Q: The target is a Phage-Barnase-EndoU-ColicinE5/D-RelE like nuclease 3 domain-containing protein from unclassified Bacteriovorax: MKPTSLSEIKISPANIGIALITKLEIDLVHVNYGLDCNTKKYKGKARSNFSEVEIANIFSSLEGLFLNPTGKKDEYLYFAYKIKYLKKFHLLAFCIHKNSINTAGIITLYKIKN

The starting minibinder has 94 residues: DEEFIANAMDWIKTFNTEQLANALNKLTETMEYNVEKWKKTKNPKKKKMYKRVAKVFRKIIIKTLKLFLKQNPEYKDEIKQAMKDIEELYKQVQ

The two are predicted to dock like this:
Amino acid sequence: MKPTSLSEIKISPANIGIALITKLEIDLVHVNYGLDCNTKKYKGKARSNFSEVEIANIFSSLEGLFLNPTGKKDEYLYFAYKIKYLKKFHLLAFCIHKNSINTAGIITLYKIKN
Amino acid sequence: DEEFIANAMDWIKTFNTEQLANALNKLTETMEYNVEKWKKTKNPKKKKMYKRVAKVFRKIIIKTLKLFLKQNPEYKDEIKQAMKDIEELYKQVQ
């Protein structure tokens, strides 16, 4: 069964990106199932089982790092970083909208093969 | 830190006036938060981080205020006062 799609989570203020991030927007289905870019469908089998709290904790571990963006498009600034969580490397991608620079939209989080 | 400031300003330069005003409010809140945390924290590693962040965001705020002034010259006196307020805020972590 697919989890709830989009949610907003308040976090302890964190110095990440270009401002103090106080809120995350997370689509758990997108994170845990992934979207197939070619078919525009979610895969039928979850690739991970992250909780919203777990994602928030992983994101907050970036506090104090002055992160370079990986790109910008339209109204968004994009970030993607390889981070270590539970001794495994993960790719965390998020974006920030010009109108809401205290909110990070979590694009994806998945474990990278070691 | 200089690369981060440059990347931030490259993005902020694309903001319209309403976006700049909102960004200035949020950037100022960020600096205020870090100054207050610097005053209160006993952890030396975190204290260094809070001062470093305050220093970086002071620079971003001043540059953004100059950009806002260029777009809105009628706000000259308000912007000059805001710059003075930011410098006074930064003195608190000296």

Where do they meet?

A: Three binder helices cover target loops bearing Ile18, Leu20, Phe66, Lys98 and Ile101, plus strand residues including Lys72, Tyr76 and Leu77. All structures and binding effects here are predicted, not measured. From here on, residues are the binder's unless labelled as the target's.

Q: What does F15V/R52K do? Phe15 rests on target Lys98, and Arg52 on target Phe66.

A: It scores far below the start. Lys52 retains its partner, but Val15 hardly reaches target Lys98, and Trp11 and Thr14 lose contacts. The smaller valine may leave that region unsupported.

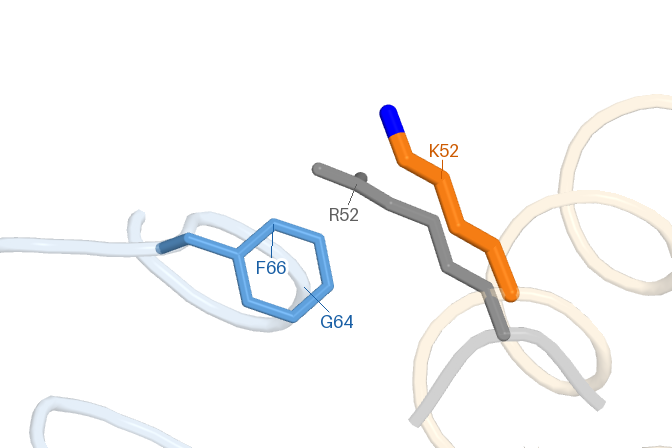
R52K beside target Gly64 and Phe66, with the old side chain gray, the new one orange and target residues blue. Here and below, any dashes link polar atoms that lie close in one sampled model; the description keeps to bonds found in a majority of the models.

Q: And T14D/R52N? Thr14 hydrogen-bonds to target Lys98, while Arg52 meets target Phe66.

A: The pair is predicted to be damaging. Asn52 keeps the contact, while Asp14 trades the hydrogen bonds for a salt bridge to target Lys72, possibly a poor exchange.

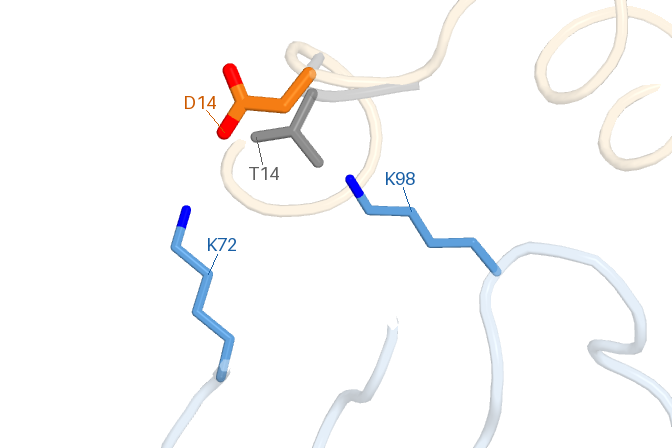
T14D with target Lys72 and Lys98.

Q: D1L/T14Y changes the same threonine and Asp1, which touches target Phe66. How does it fare?

A: It scores below the start. Leu1 holds its contact, but Tyr14 only grazes target Lys72 and Lys98, and Trp11 and Gln19 lose contacts. The bulky ring probably cannot reproduce threonine's close hydrogen bonding.

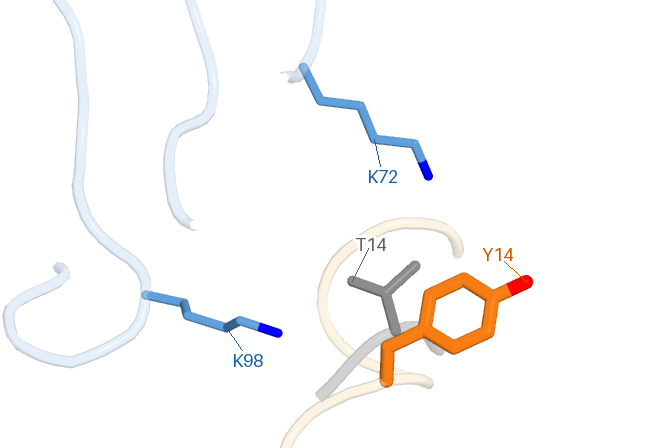
T14Y near target Lys72 and Lys98.

Q: What about A23G/E74Q? Ala23 brushes target Ile101, and loop residue Glu74 has no lasting target contact.

A: This design scores above the start and becomes the parent sequence. Gly23 and Gln74 engage the target no more than their predecessors, so the contacts leave the gain unexplained.

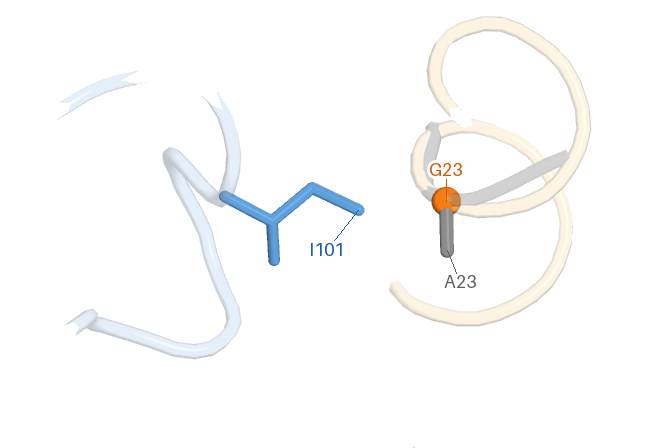
A23G beside target Ile101.

Q: How does F15M/R52G compare, replacing the partners of target Lys98 and Phe66?

A: It is predicted to be severely damaging. Met15 still meets target Lys98, but Gly52 nearly loses target Phe66. Removing an aromatic ring or putting flexible glycine into the third helix could each contribute.

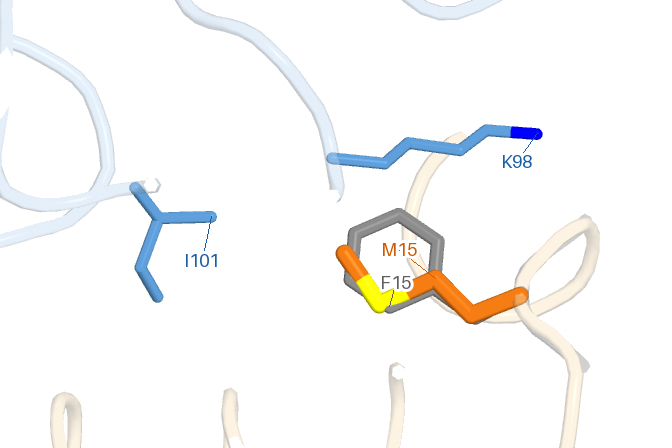
F15M with target Lys98 and Ile101.

Q: Gln19 hydrogen-bonds to target Glu75 and Asn99, and Met49 lies against target Glu63 and Gly64. What happens with Q19E/M49R?

A: It scores far below the parent sequence, and no reliable binding arrangement emerges. Repulsion between Glu19 and target Glu75 is one possible cause.

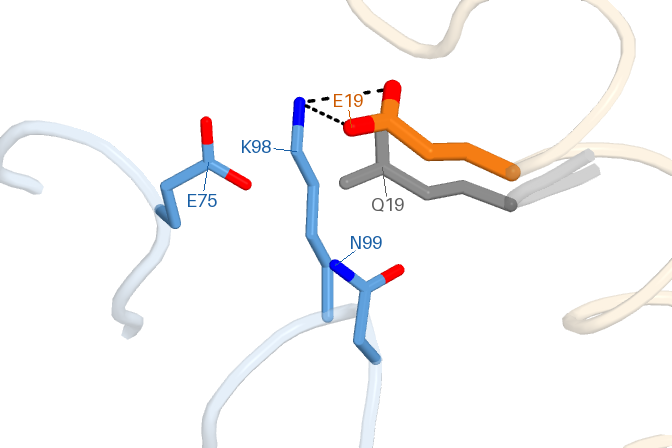
Q19E with target Glu75, Lys98 and Asn99.

Q: And F15Q/K26E? Phe15 contacts target Lys98, while Lys26 lies along target Ile101 and Asn102.

A: These mutations are predicted to be highly damaging, leaving the binder's placement uncertain. They remove a ring and reverse a charge, and either might disrupt packing along this target loop.

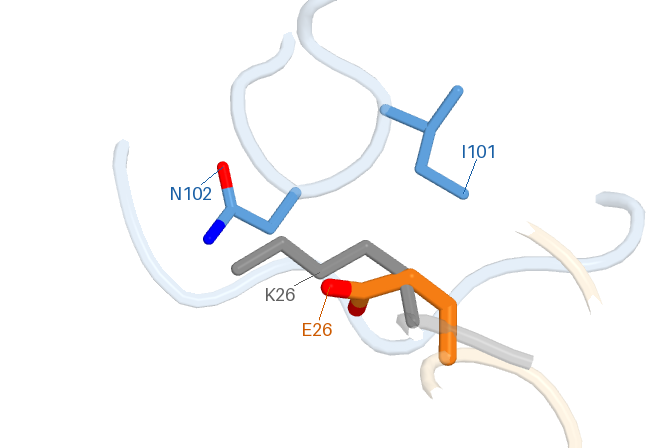
K26E near target Ile101 and Asn102.

Q: What of L27Y/Y33F? Leu27 touches target Ile101, and Tyr33 covers target Pro13 and Leu20.

A: The design scores far below the parent sequence. Both replacements keep those partners, although hydrogen bonds from Glu3 to target Asn68 and Thr30 to the target Leu20 backbone disappear. The contacts do not reveal which mutation is responsible.

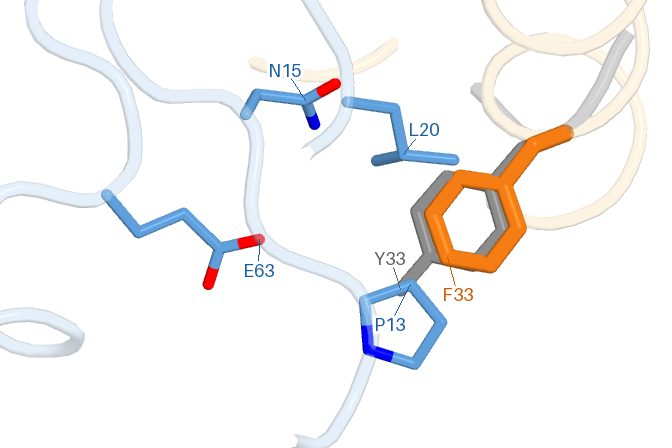
Y33F among target Pro13, Asn15, Leu20 and Glu63.

Q: Asp1 meets target Phe66, and Trp11 sits among target Ile18, Lys72, Tyr76, Leu77, Ile96, His97, Lys98 and Ile101. How does D1V/W11V do?

A: It is predicted to be very damaging. Val1 preserves its contact, but Val11 reaches only target Ile18 and Leu77. Valine is probably too small to replace tryptophan's broad ring.

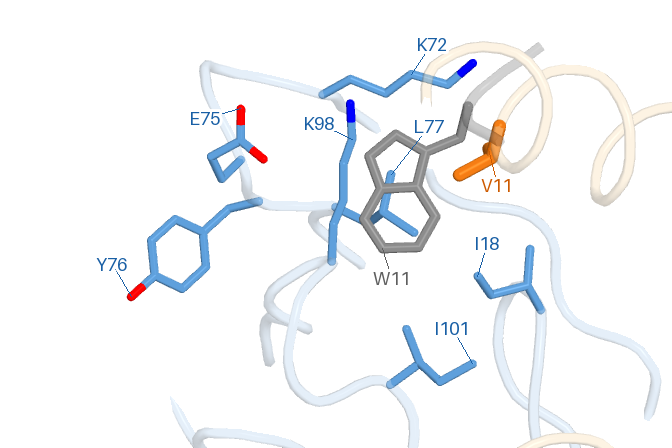
W11V with target residues including Ile18, Tyr76, Leu77 and Lys98.

Q: And M49R/V56F? Met49 borders target Glu63 and Gly64, and Val56 touches target Phe66.

A: This scores below the parent sequence. Phe56 keeps its partner, while Arg49 contacts only target Gly64, forming no salt bridge with target Glu63. The larger side chains may fit less comfortably.

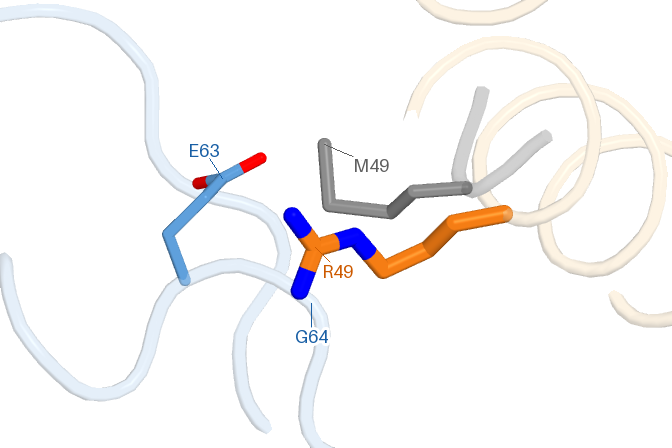
M49R beside target Glu63 and Gly64.

Q: What does F4L/R52K give? Phe4 contacts target Gly17 and Ile18, and shares target Phe66 with Arg52.

A: The pair is predicted to be advantageous and joins the parent sequence. Both positions keep their partners, Leu4 adds target Asn68, and Asp10 gains a salt bridge to target Lys72, though Asp1, Glu3 and Trp11 lose contacts. Leucine may let the first helix settle differently.

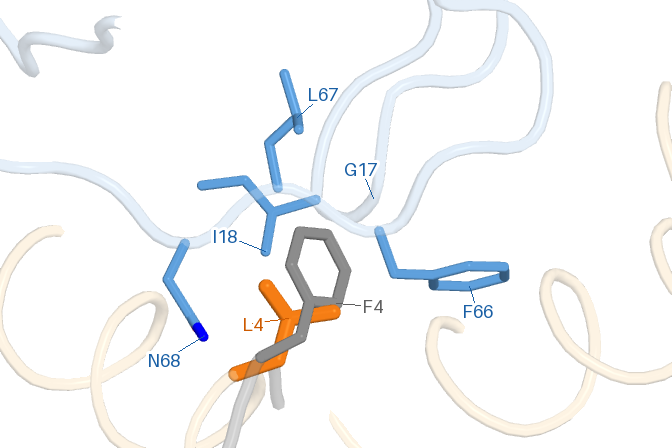
F4L with target Gly17, Ile18, Phe66, Leu67 and Asn68.

Q: N7M/D10W replaces that salt-bridging aspartate and Asn7, which hydrogen-bonds to target Asn68 and touches target Pro69. What follows?

A: It scores below the parent sequence. Met7 lies against target Asn68 and Pro69, and Trp10 against target Gly71 and Lys72. Bulky nonpolar groups may be a poor substitute for the two polar interactions together.

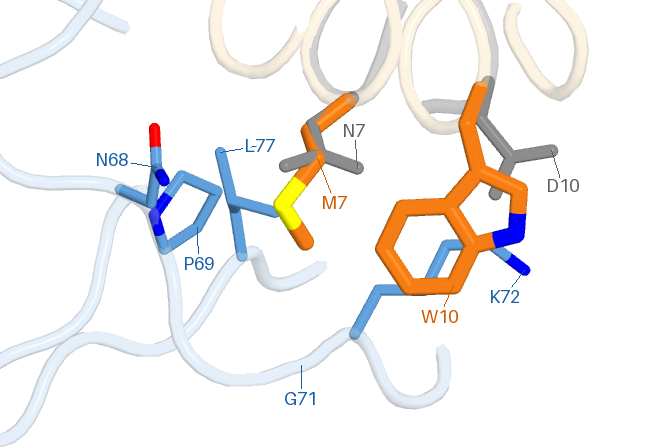
N7M/D10W near target Asn68, Pro69, Gly71 and Lys72.

Q: How about E3K/N7I, changing the same asparagine and Glu3, which now just grazes target Asn68?

A: It is predicted to be tolerated, scoring about level, and the parent sequence stays. Lys3 has no steady partner, and Ile7 touches only target Pro69. The Asn7 hydrogen bond therefore seems dispensable here.

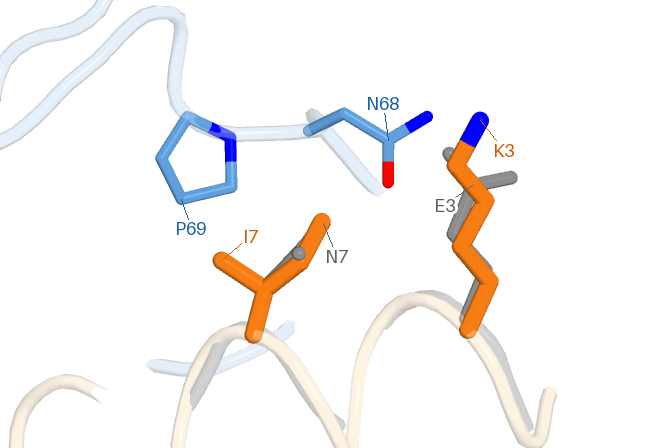
E3K/N7I with target Asn68 and Pro69.

Q: Leu27 rests on target Ile101, and Lys52 on target Phe66. What about L27R/K52R?

A: It scores above the parent sequence and replaces it. Both arginines keep those partners. Met49 gains target Glu63 and Phe66, and Ile60 gains target Ile18, while the Asp10 salt bridge goes. Arginine's long stem can pack against nonpolar groups, and the third helix may now sit closer.

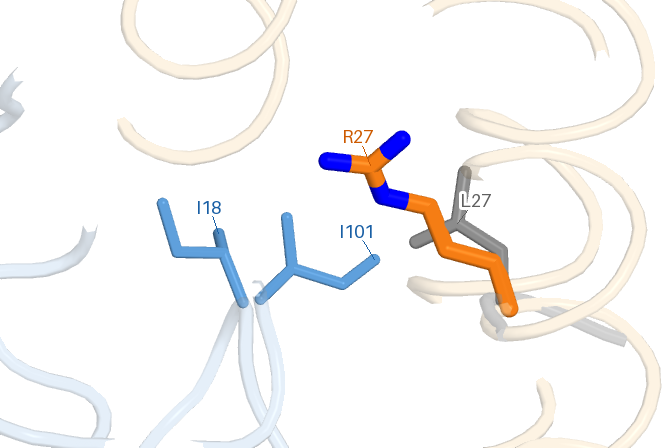
L27R beside target Ile18 and Ile101.

Q: And E3K/R52K? Glu3 skims target Asn68, and the restored Arg52 contacts target Phe66.

A: The design scores about the same and is not carried forward. Contacts are unchanged, suggesting that either long, positive side chain suits position 52, and that F15V probably caused the loss in F15V/R52K.

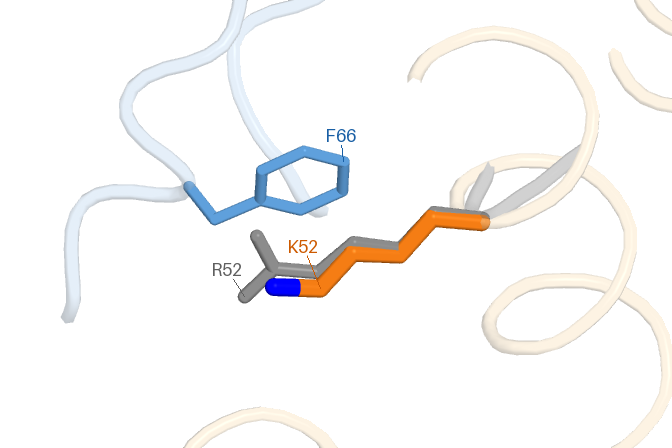
R52K against target Phe66.

Q: What happens with W11N/Q19Y? Trp11 spans the target strands, and Gln19 hydrogen-bonds to target Glu75 and Asn99.

A: It is predicted to be severely damaging, with no dependable placement on the target. Asparagine probably cannot fill tryptophan's space, and tyrosine may not match glutamine's bonding geometry.

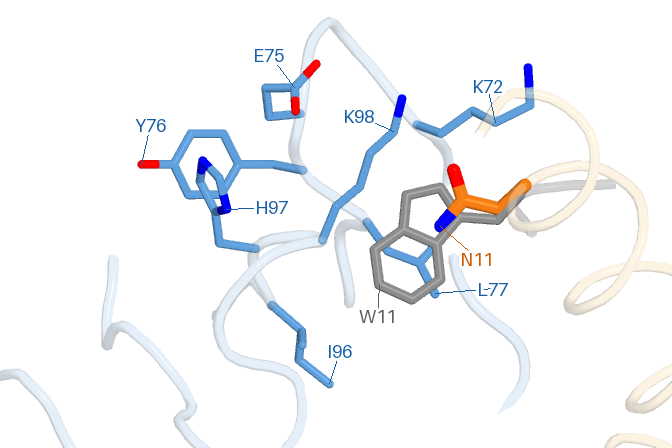
W11N overlaid on the parent sequence's pose, near target Tyr76, Leu77, Ile96 and His97.

Q: And Q19K/N34H, changing that glutamine along with Asn34, which hydrogen-bonds to target Asn15?

A: It scores far below the parent sequence, and its position is again uncertain. Every design replacing Gln19 fares badly, whether with an acidic, aromatic or basic residue. That suggests a need for its neutral amide, although each carries another mutation.

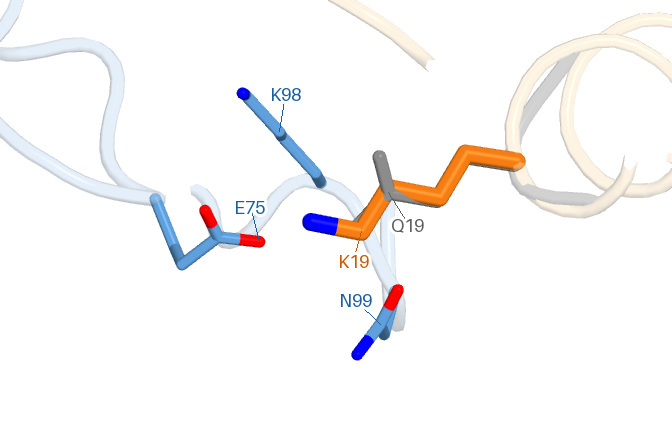
Q19K overlaid on the parent sequence's pose, with target Glu75, Lys98 and Asn99.

Q: Which design comes out best overall?

A: F4L/A23G/L27R/E74Q, with position 52 back to arginine. It scores far above the start and has a confidently predicted interface: DEELIANAMDWIKTFNTEQLANGLNKRTETMEYNVEKWKKTKNPKKKKMYKRVAKVFRKIIIKTLKLFLKQNPQYKDEIKQAMKDIEELYKQVQ

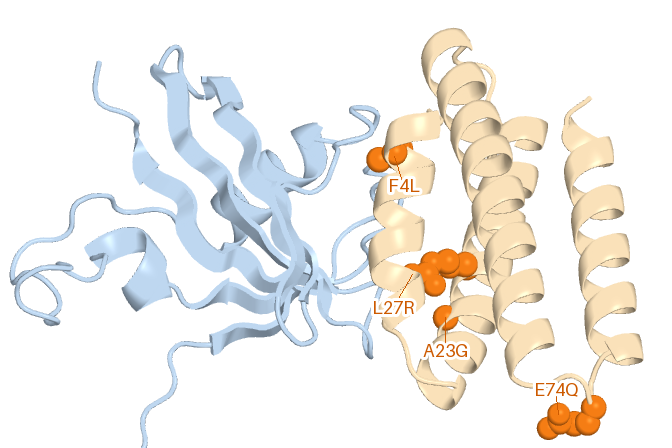
The final complex, with the target pale blue, the binder pale orange and side chains that differ from the start as orange spheres.

Q: What does this target want from a binder?

A: The predictions favor a large aromatic, Trp11, against the target strands, with hydrogen-bonding Thr14 and aromatic Phe15 at target Lys98, and the Gln19 amide linking target Glu75 and Asn99. Around target Phe66 they favor nonpolar Leu4, Met49 and Val53, plus arginine or lysine at 52. The long stems of Lys26 and Arg27 cover target Ile101, Tyr33 covers target Pro13 and Leu20, and Phe57 and Ile60 meet target Ile18.

Positions 3 and 7 appear more permissive. The predictions argue against shrinking Trp11, replacing Thr14, Phe15 or Gln19, or introducing Glu26, Gly52 or the L27Y/Y33F pair. Because the mutations come in pairs, these preferences at individual positions remain inferences.